Changes to a nanobody against a phosphopantetheine attachment site from Roseobacteraceae

The surface that the nanobody covered was a largely hydrophobic patch, formed by helices and neighbouring loops, with polar and acidic side chains around it. It belongs to a phosphopantetheine attachment site from Roseobacteraceae, and the sequence used may be one domain of a larger protein. All structures here were computed, and every verdict on binding is a prediction from those models, not a measurement.

Target sequence: MADTAQLAEKILEFLRDEIDDEDVALDAQTALFSDGLIDSFAMAGLIEFLEEETGKTIAQSDVVLENFDSIEKIVAFLSQD

Starting nanobody: QVQLQESGGGLVQAGGSLRLSCAASGTDFIIPVTGWYRQAPGKERELVAGIDVFGKADYADSVKGRFTISRDNAKNTVYLQMNSLKPEDTAVYYCAVATSSAGYPYSGMDYWGQGTQVTVSS

Here is the predicted structure of the unmutated complex.
């Protein structure tokens, strides 16, 4: 199981590179897609990044806002066994 | 890399219905954007409908209310349900996917199917 704090930090780093706006406040609860901070291409890229970092496979059927619209949701989804 | 296979085209009378399918293969990554396009003889190819990474649909005004795009989450397959068909819907229909943000959504498609003919007779 990956360290959840370490995973959250890597997600934040990815998002800082994608958003390219240093004034955007990002925390674990920030809505990513539904608030328009990232688009479908960035979300797909994030998911590919997460597969590489965790070694897990993320199915298209699991790509729903409940699982991926914030850092805390992503970490919770990927921490399930 | 990504291979797209359309099916479901054919000849139908005005007012009828068809369901097009677009099966994607050759990939196990998440497809961010899928679109259906059509091209009638002598016209430019136009976007008909698109679906985003979370399944949200968008439609051209000319088909809104008659066409429905959807995704089968388990099969990597996108559908276009076409109802209340008109002769002006006659075209070759293409599915396409975009996998990067190098272009615009729906205008920067990376992979295209071969097309399926839809003919609506009066």
């Amino acid at each position: 199981m990956a360290d959840t704090a370490q995973l959250a930090e890597k997600i934040l780093e990815f998002l800082r590179d994608e958003i390219d706006d240093e004034d955007v406040a990002l925390d674990a609860q920030t809505a990513l897609f539904s608030d328009g901070l990232i688009d479908s291409f960035a979300m797909a890229g994030l998911i590919e990044f997460l597969e590489e970092e965790t070694g897990k496979t993320i199915a298209q059927s699991d790509v729903v806002l409940e699982n991926f619209d914030s850092i805390e949701k992503i970490v919770a989804f990927l921490s399930q066994d | 890399q990504v291979q797209l296979q359309e099916s479901g085209g054919g000849l139908v009378q005005a007012g009828g219905s068809l369901r097009l399918s677009c099966a994607a293969s050759g990939t196990d990554f998440i497809i961010p954007v899928t679109g259906w396009y059509r091209q009638a003889p002598g016209k430019e190819r136009e976007l008909v409908a698109g679906i985003d990474v979370f399944g949200k649909a968008d439609y051209a005004d000319s088909v809104k209310g008659r066409f429905t795009i959807s995704r089968d989450n388990a099969k990597n397959t996108v559908y276009l349900q076409m109802n209340s068909l008109k002769p002006e819907d006659t075209a070759v229909y293409y599915c396409a996917v975009a996998t990067s943000s190098a272009g615009y959504p729906y205008s920067g498609m990376d992979y295209w199917g071969q097309g399926t003919q839809v003919t609506v007779s009066s």

Residues are numbered sequentially along each chain, not by an antibody scheme. On the target, helices supplied Ser40, Phe41, Met43, Ala44, Ile47, Glu48, Gln60, Ser61, Leu65 and Phe68, while loops supplied Phe33, Ile58, Ala59, Val63 and Val64.

In the starting nanobody's CDR1, Ile30 lay against the target's Ile47, Gln60 and Val63, Pro32 covered Ser40, Phe41 and Ala44, and Val33 met Phe41. In CDR2, Val53 rested on the target's Ser40 and Met43 and made a backbone hydrogen bond to Ser40, while Phe54 sat among Phe33, Met43, Val63, Val64, Leu65 and Phe68. Ala98 and Ser101 of CDR3 also touched the target's Phe41, and framework Asn73 reached its Ser61. Each variant was made from the best design so far, the incumbent, and compared with it.

The first variant put threonine in place of Asp52, a CDR2 residue that only grazed the target's Phe33 and Ser40. It ranked far lower, and the model could not place it on the target with confidence. So little direct contact hardly explains such a loss. The aspartate may instead have helped to shape the loop that presents the binder's Val53 and Phe54.

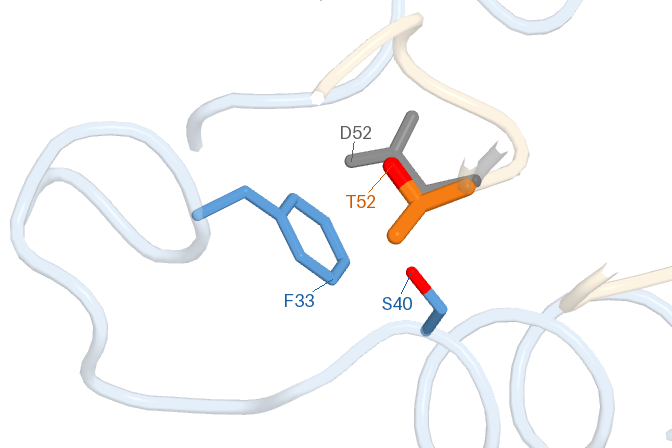
Threonine in place of Asp52 near the target's Phe33 and Ser40, with the old side chain gray, the new one orange and target residues blue. The close-ups each come from a single predicted structure, whose polar contacts are dashed; only those that persist from model to model count as bonds in the text.

Histidine in place of Asp52 brought a polar ring to the same spot at the edge of the target's Phe33 and Ser40. The calculation strongly disfavored it, again without a dependable pose. Histidine can form hydrogen bonds, but it lacks the compact shape and negative charge of aspartate, either of which the loop may have needed.

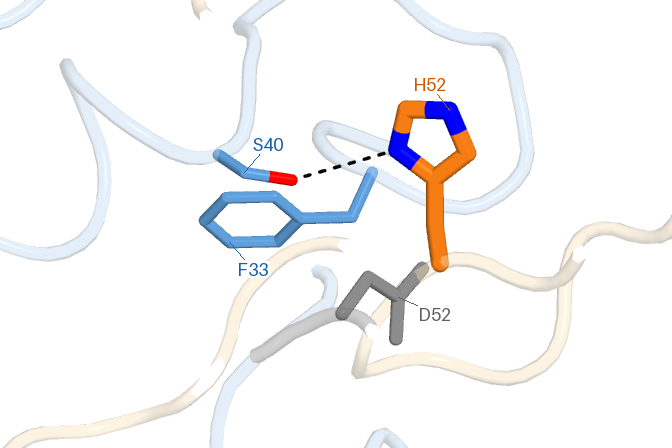
Histidine in place of Asp52, with the target's Phe33 and Ser40.

Tyrosine in place of Asp52 set a larger aromatic side chain where the aspartate had brushed the target's Phe33 and Ser40. This variant ranked lower. The tyrosine lay against Ser40, but the binder's Val53 lost the target's Met43, Phe54 lost Phe68, and Asn73 lost Ser61. Those losses suggested that CDR2 had been unsettled, although they did not explain why tyrosine cost less than the smaller replacements.

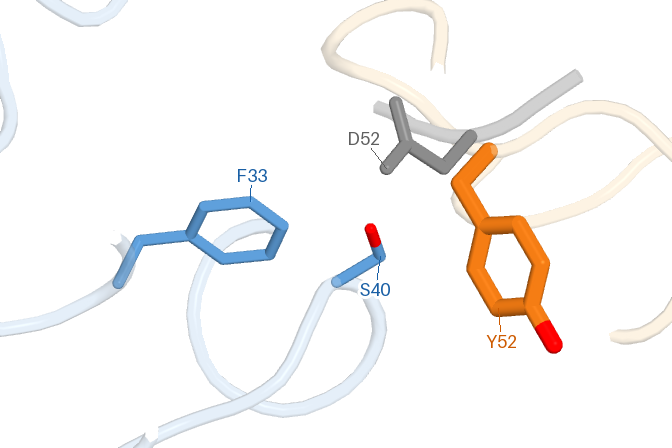
Tyrosine in place of Asp52, beside the target's Phe33 and Ser40.

In CDR3, the next change was isoleucine in place of Thr99, which had been in marginal contact with the target's Phe41. The variant ranked higher and became the incumbent, so Ile99 was carried forward. The isoleucine touched Phe41 just as lightly, and the binder's Ile30 lost its contact with the target's Val63, so the contacts did not account for the gain. Isoleucine keeps threonine's branched shape without the hydroxyl, which may have suited the vicinity of an aromatic ring or the packing of CDR3 itself.

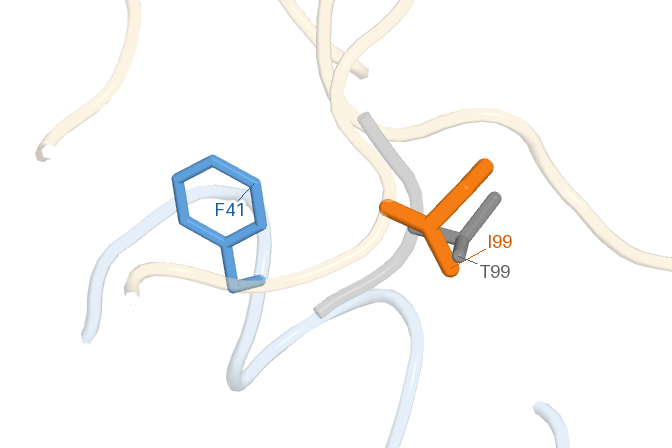
Isoleucine in place of Thr99, with the target's Phe41.

Lysine in place of Phe29 introduced a positive charge into CDR1, where the phenylalanine had skimmed the target's Glu48. The variant ranked about level with the incumbent and was not kept. The lysine did settle against Glu48 and formed a salt bridge with it. Charge pairs at the rim of an interface often yield little, because both partners give up water and a flexible chain must be held still, and that may have been the case here.

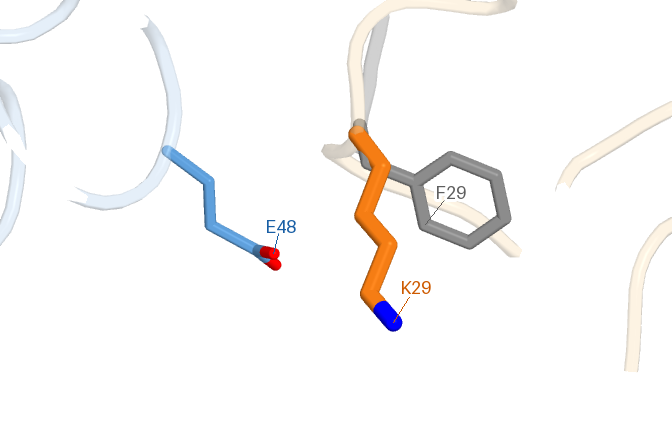
Lysine in place of Phe29, with the target's Glu48.

One variant combined phenylalanine in place of Pro32 with tyrosine in place of Phe54. The proline had covered the target's Ser40, Phe41 and Ala44, and Phe54 had occupied the hydrophobic cluster around Met43, Val63 and Leu65. The pair was heavily disfavored, and no reliable pose emerged. A large ring at position 32 may have crowded the target helix, or the added hydroxyl at 54 may have been buried without a partner. The two effects could not be separated.

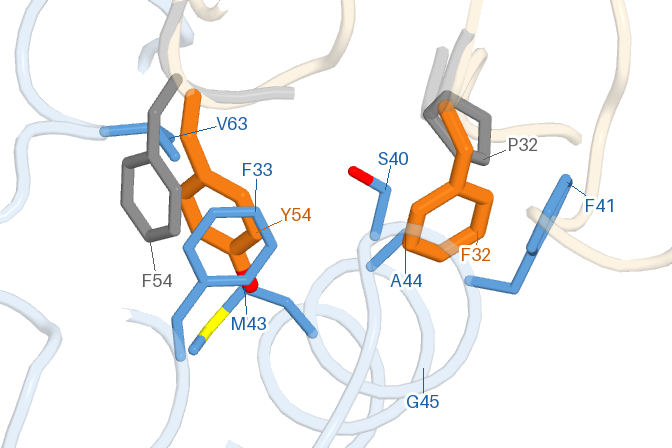
Phenylalanine in place of Pro32 and tyrosine in place of Phe54, laid onto the earlier design's pose near the target's Phe33, Ser40, Phe41, Met43, Ala44 and Val63.

Leucine in place of Ser100 added hydrophobic bulk to a CDR3 position that scarcely reached the target's Phe41. The calculation disfavored it. The leucine came into no fuller contact with Phe41 than the serine had, which left the drop without a clear cause. Possibly the new side chain stayed exposed to water, where a small polar residue is more comfortable.

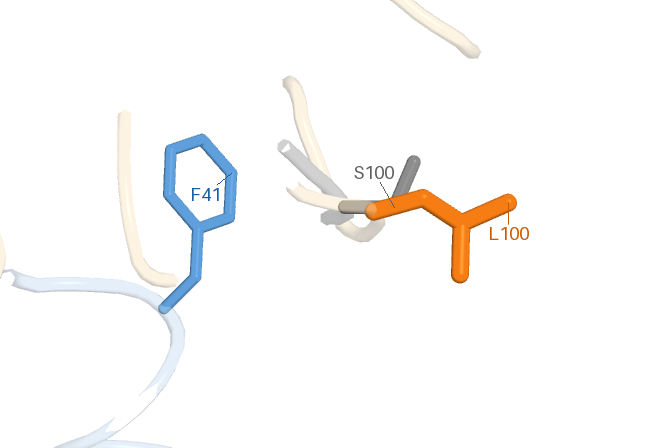
Leucine in place of Ser100, with the target's Phe41.

Further along CDR3 came serine in place of Pro105, another residue on the fringe of the target's Phe41. It ranked below the incumbent. The serine made no consistent contact with the target, and the binder's Ser101 also came away from Phe41. Proline restricts the backbone, so its removal probably loosened the loop that held Ser101 in position.

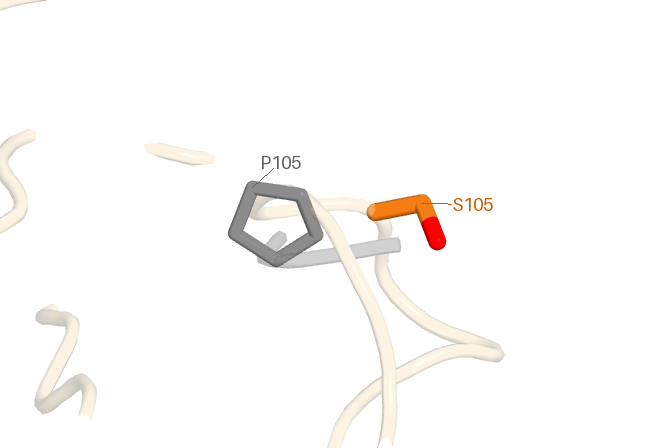
Serine in place of Pro105, with the old binder laid onto the new pose and no target residue close enough to be drawn.

The following variant carried histidine in place of Phe29 and isoleucine in place of Val53. The phenylalanine had lightly touched the target's Glu48, while the valine had rested on Phe33, Ser40 and Met43. This design was favored by the calculation and became the incumbent, adding His29 and Ile53 to Ile99.

His29 lay against the target's Glu48. Ile53 kept the valine's partners, extended to Ala44 and Val63, and showed the backbone hydrogen bond to Ser40 seen at the start. The binder's Ile30 also regained the target's Val63. The extra carbon at 53 plausibly filled spare hydrophobic space, and histidine may have been a better neighbour for an acid, but neither change was tested alone.

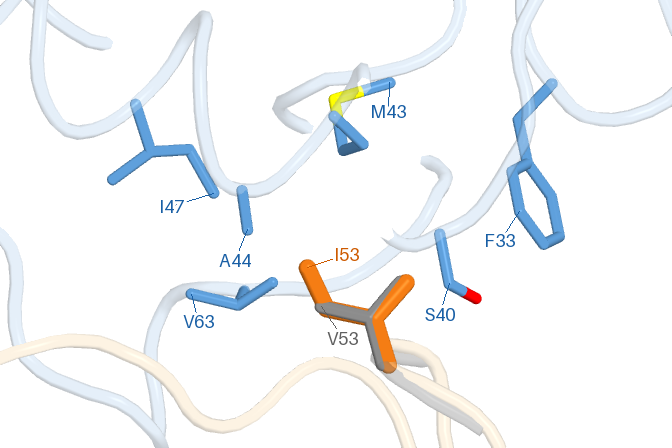
Isoleucine in place of Val53, among the target's Phe33, Ser40, Met43, Ala44, Ile47 and Val63.

Aspartate in place of Ile30 put a negative charge in CDR1, where the isoleucine had leaned on the target's Gln60 and Val63. The variant fell far down the ranking and could not be positioned with any certainty. The likely reason was that it removed a hydrophobic contact and forced a carboxylate toward a mostly nonpolar surface that offered it no positive partner.

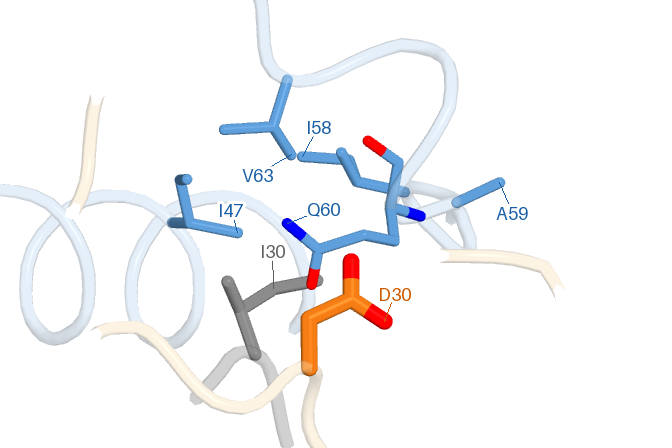
Aspartate in place of Ile30, laid onto the earlier design's pose near the target's Ile47, Ile58, Ala59, Gln60 and Val63.

Back in CDR2, valine in place of Asp52 offered a small hydrophobic side chain at the position that grazed the target's Phe33 and Ser40. It ranked much lower. The valine made only faint contact with Ser40, and the binder's Asn73 lost the target's Ser61. Polar, aromatic and aliphatic replacements had now all fared worse, which pointed to a role for the aspartate itself, perhaps within the nanobody, that the target contacts did not reveal.

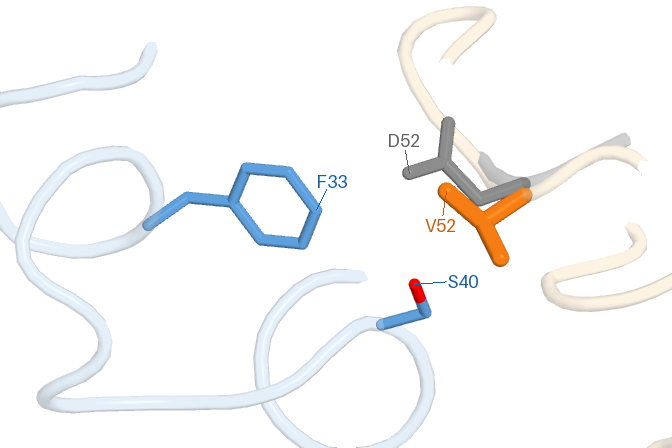
Valine in place of Asp52, with the target's Phe33 and Ser40.

Asparagine in place of Ile30 was paired with lysine in place of Ser101. The isoleucine had touched the target's Gln60 and Val63, and the serine its Phe41. The calculation disfavored the combination. Lys101 stayed on Phe41 and formed a salt bridge with the target's Asp39, but Asn30 only skirted Ala44, Ile47, Gln60 and Val63, and the binder's Ile53 lost the target's Phe33. Poorer packing by a polar residue at 30 would agree with the aspartate result, though the lysine's own effect remained unknown.

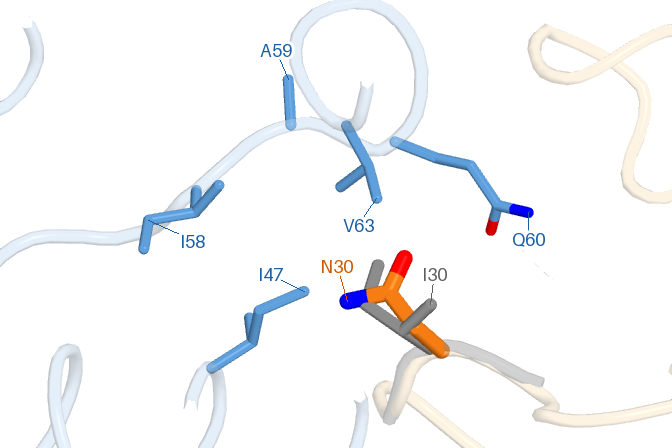
Asparagine in place of Ile30, near the target's Ile47, Ile58, Ala59, Gln60 and Val63.

Another variant had proline in place of Val33 and valine in place of Ile53. The binder's Val33 had met the target's Phe41, and Ile53 had spanned Phe33, Ser40, Met43, Ala44 and Val63. It ranked far beneath the incumbent, with no trustworthy placement on the target. Earlier designs had held a pose with valine at 53, so suspicion fell on the proline, which would remove a backbone hydrogen bond donor and could distort CDR1. That change was not isolated, however.

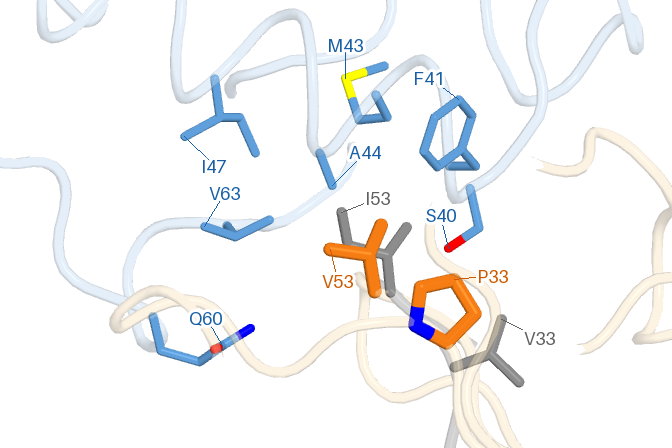
Proline in place of Val33 and valine in place of Ile53, with the target's Ser40, Phe41, Met43, Ala44, Ile47, Gln60 and Val63.

Leucine in place of Pro32 was tried together with methionine in place of Phe54. Both changes kept hydrophobic character, one over the target's Ser40, Phe41 and Ala44, the other in the cluster that included Met43, Leu65 and Phe68. The variant was strongly disfavored, and its pose was left unresolved. Hydrophobicity alone was apparently not enough. Each change exchanged a ring for a flexible chain, and either could have spoiled a close fit.

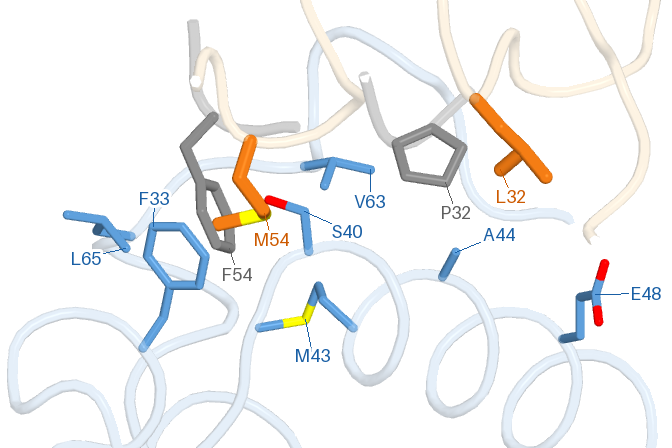
Leucine in place of Pro32 and methionine in place of Phe54, with the target's Phe33, Ser40, Met43, Ala44, Glu48, Val63 and Leu65.

Tyrosine in place of Pro32 came with valine in place of Ile53, altering two residues that had both lain on the target's Ser40 and Ala44. This ranked far lower. Tyr32 sat on Ala44 and Ile47, away from Ser40 and Phe41, while Val53 kept only Val63 and lost the backbone hydrogen bond.

Elsewhere, the binder's Ile30 reached the target's Ile58, Ile31 made a backbone hydrogen bond to Gln60, and Ser101 met Ala44. At the same time His29 left Glu48, Phe54 left Phe68, and Asn73 left Gln60. The nanobody seemed to have shifted across the surface, perhaps to make room for the tyrosine, though the shorter residue at 53 may have contributed.

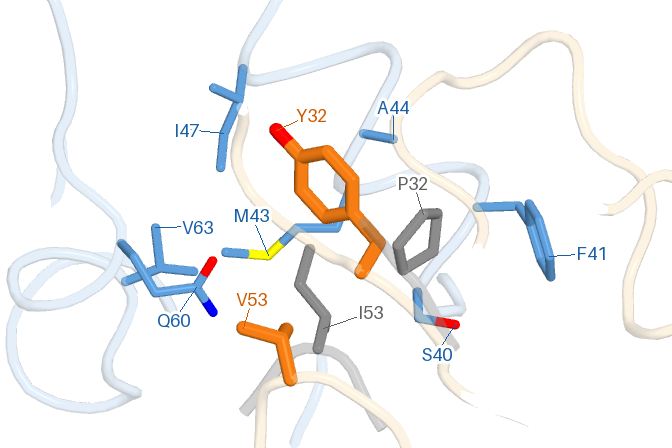
Tyrosine in place of Pro32 and valine in place of Ile53, with the target's Ser40, Phe41, Met43, Ala44, Ile47, Gln60 and Val63.

Threonine in place of Ile53 put a shorter, hydroxyl-bearing side chain where the isoleucine had met the target's Phe33, Ser40, Met43, Ala44 and Val63. The calculation disfavored it by a wide margin. Thr53 retained only Val63, and the hydrogen bond to Ser40 disappeared. The binder's Ile30 picked up the target's Ala44, but His29 lost Glu48. Since the similarly sized valine had served in earlier designs, polarity in a hydrophobic site probably mattered along with the lost bulk.

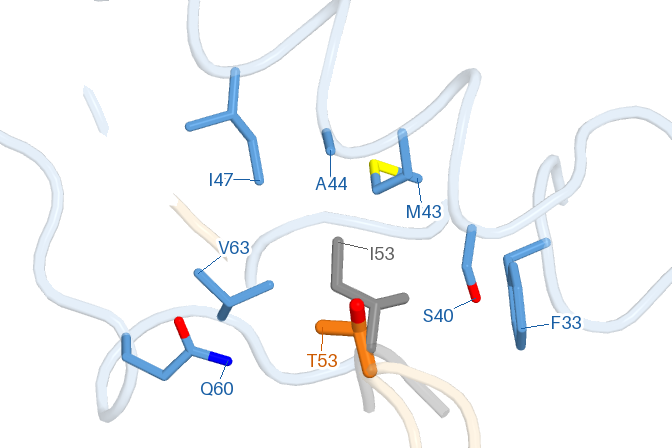
Threonine in place of Ile53, among the target's Phe33, Ser40, Met43, Ala44, Ile47, Gln60 and Val63.

The best design overall was therefore the one with histidine in place of Phe29, isoleucine in place of Val53 and isoleucine in place of Thr99. It ranked far higher than the starting nanobody, and its predicted interface was of moderate confidence.

Final nanobody: QVQLQESGGGLVQAGGSLRLSCAASGTDHIIPVTGWYRQAPGKERELVAGIDIFGKADYADSVKGRFTISRDNAKNTVYLQMNSLKPEDTAVYYCAVAISSAGYPYSGMDYWGQGTQVTVSS

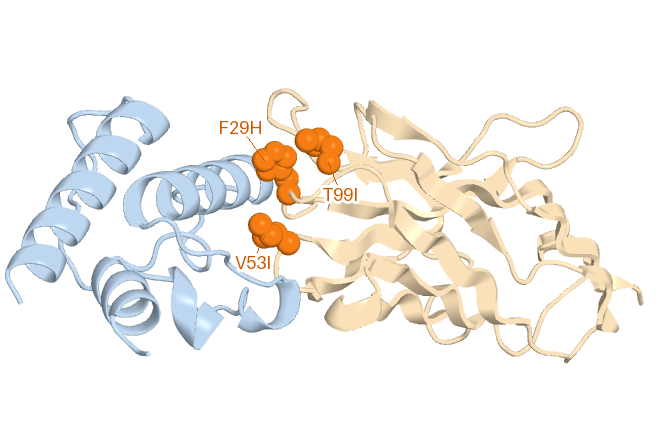
The whole final complex, with the target pale blue, the binder pale orange and the side chains that differ from the start as orange spheres.

Against this target, the predictions favored a closely fitted hydrophobic centre. On the binder, that meant isoleucine at 53, over the target's Met43, Ala44 and Val63 with a backbone hydrogen bond to Ser40, and a hydrophobic residue at 30, against Gln60 and Val63. The best design also kept Phe54 in the cluster around the target's Leu65 and Phe68, and Pro32 and Val33 against its Phe41. Every variant that altered those three ranked far lower, but each carried two changes, so their individual importance remained uncertain.

Around that centre, the predictions favored keeping the binder's Asp52, Ser100 and Pro105, despite their slight contact with the target, and placing isoleucine at 99. Histidine at 29, beside the target's Glu48, was part of an improved design. The changes to avoid were polar or charged side chains at 30, a polar one at 53, replacement of Asp52 and, more tentatively, added bulk at 32. Neither variant that gained a salt bridge, to the target's Glu48 or Asp39, ranked higher than its incumbent.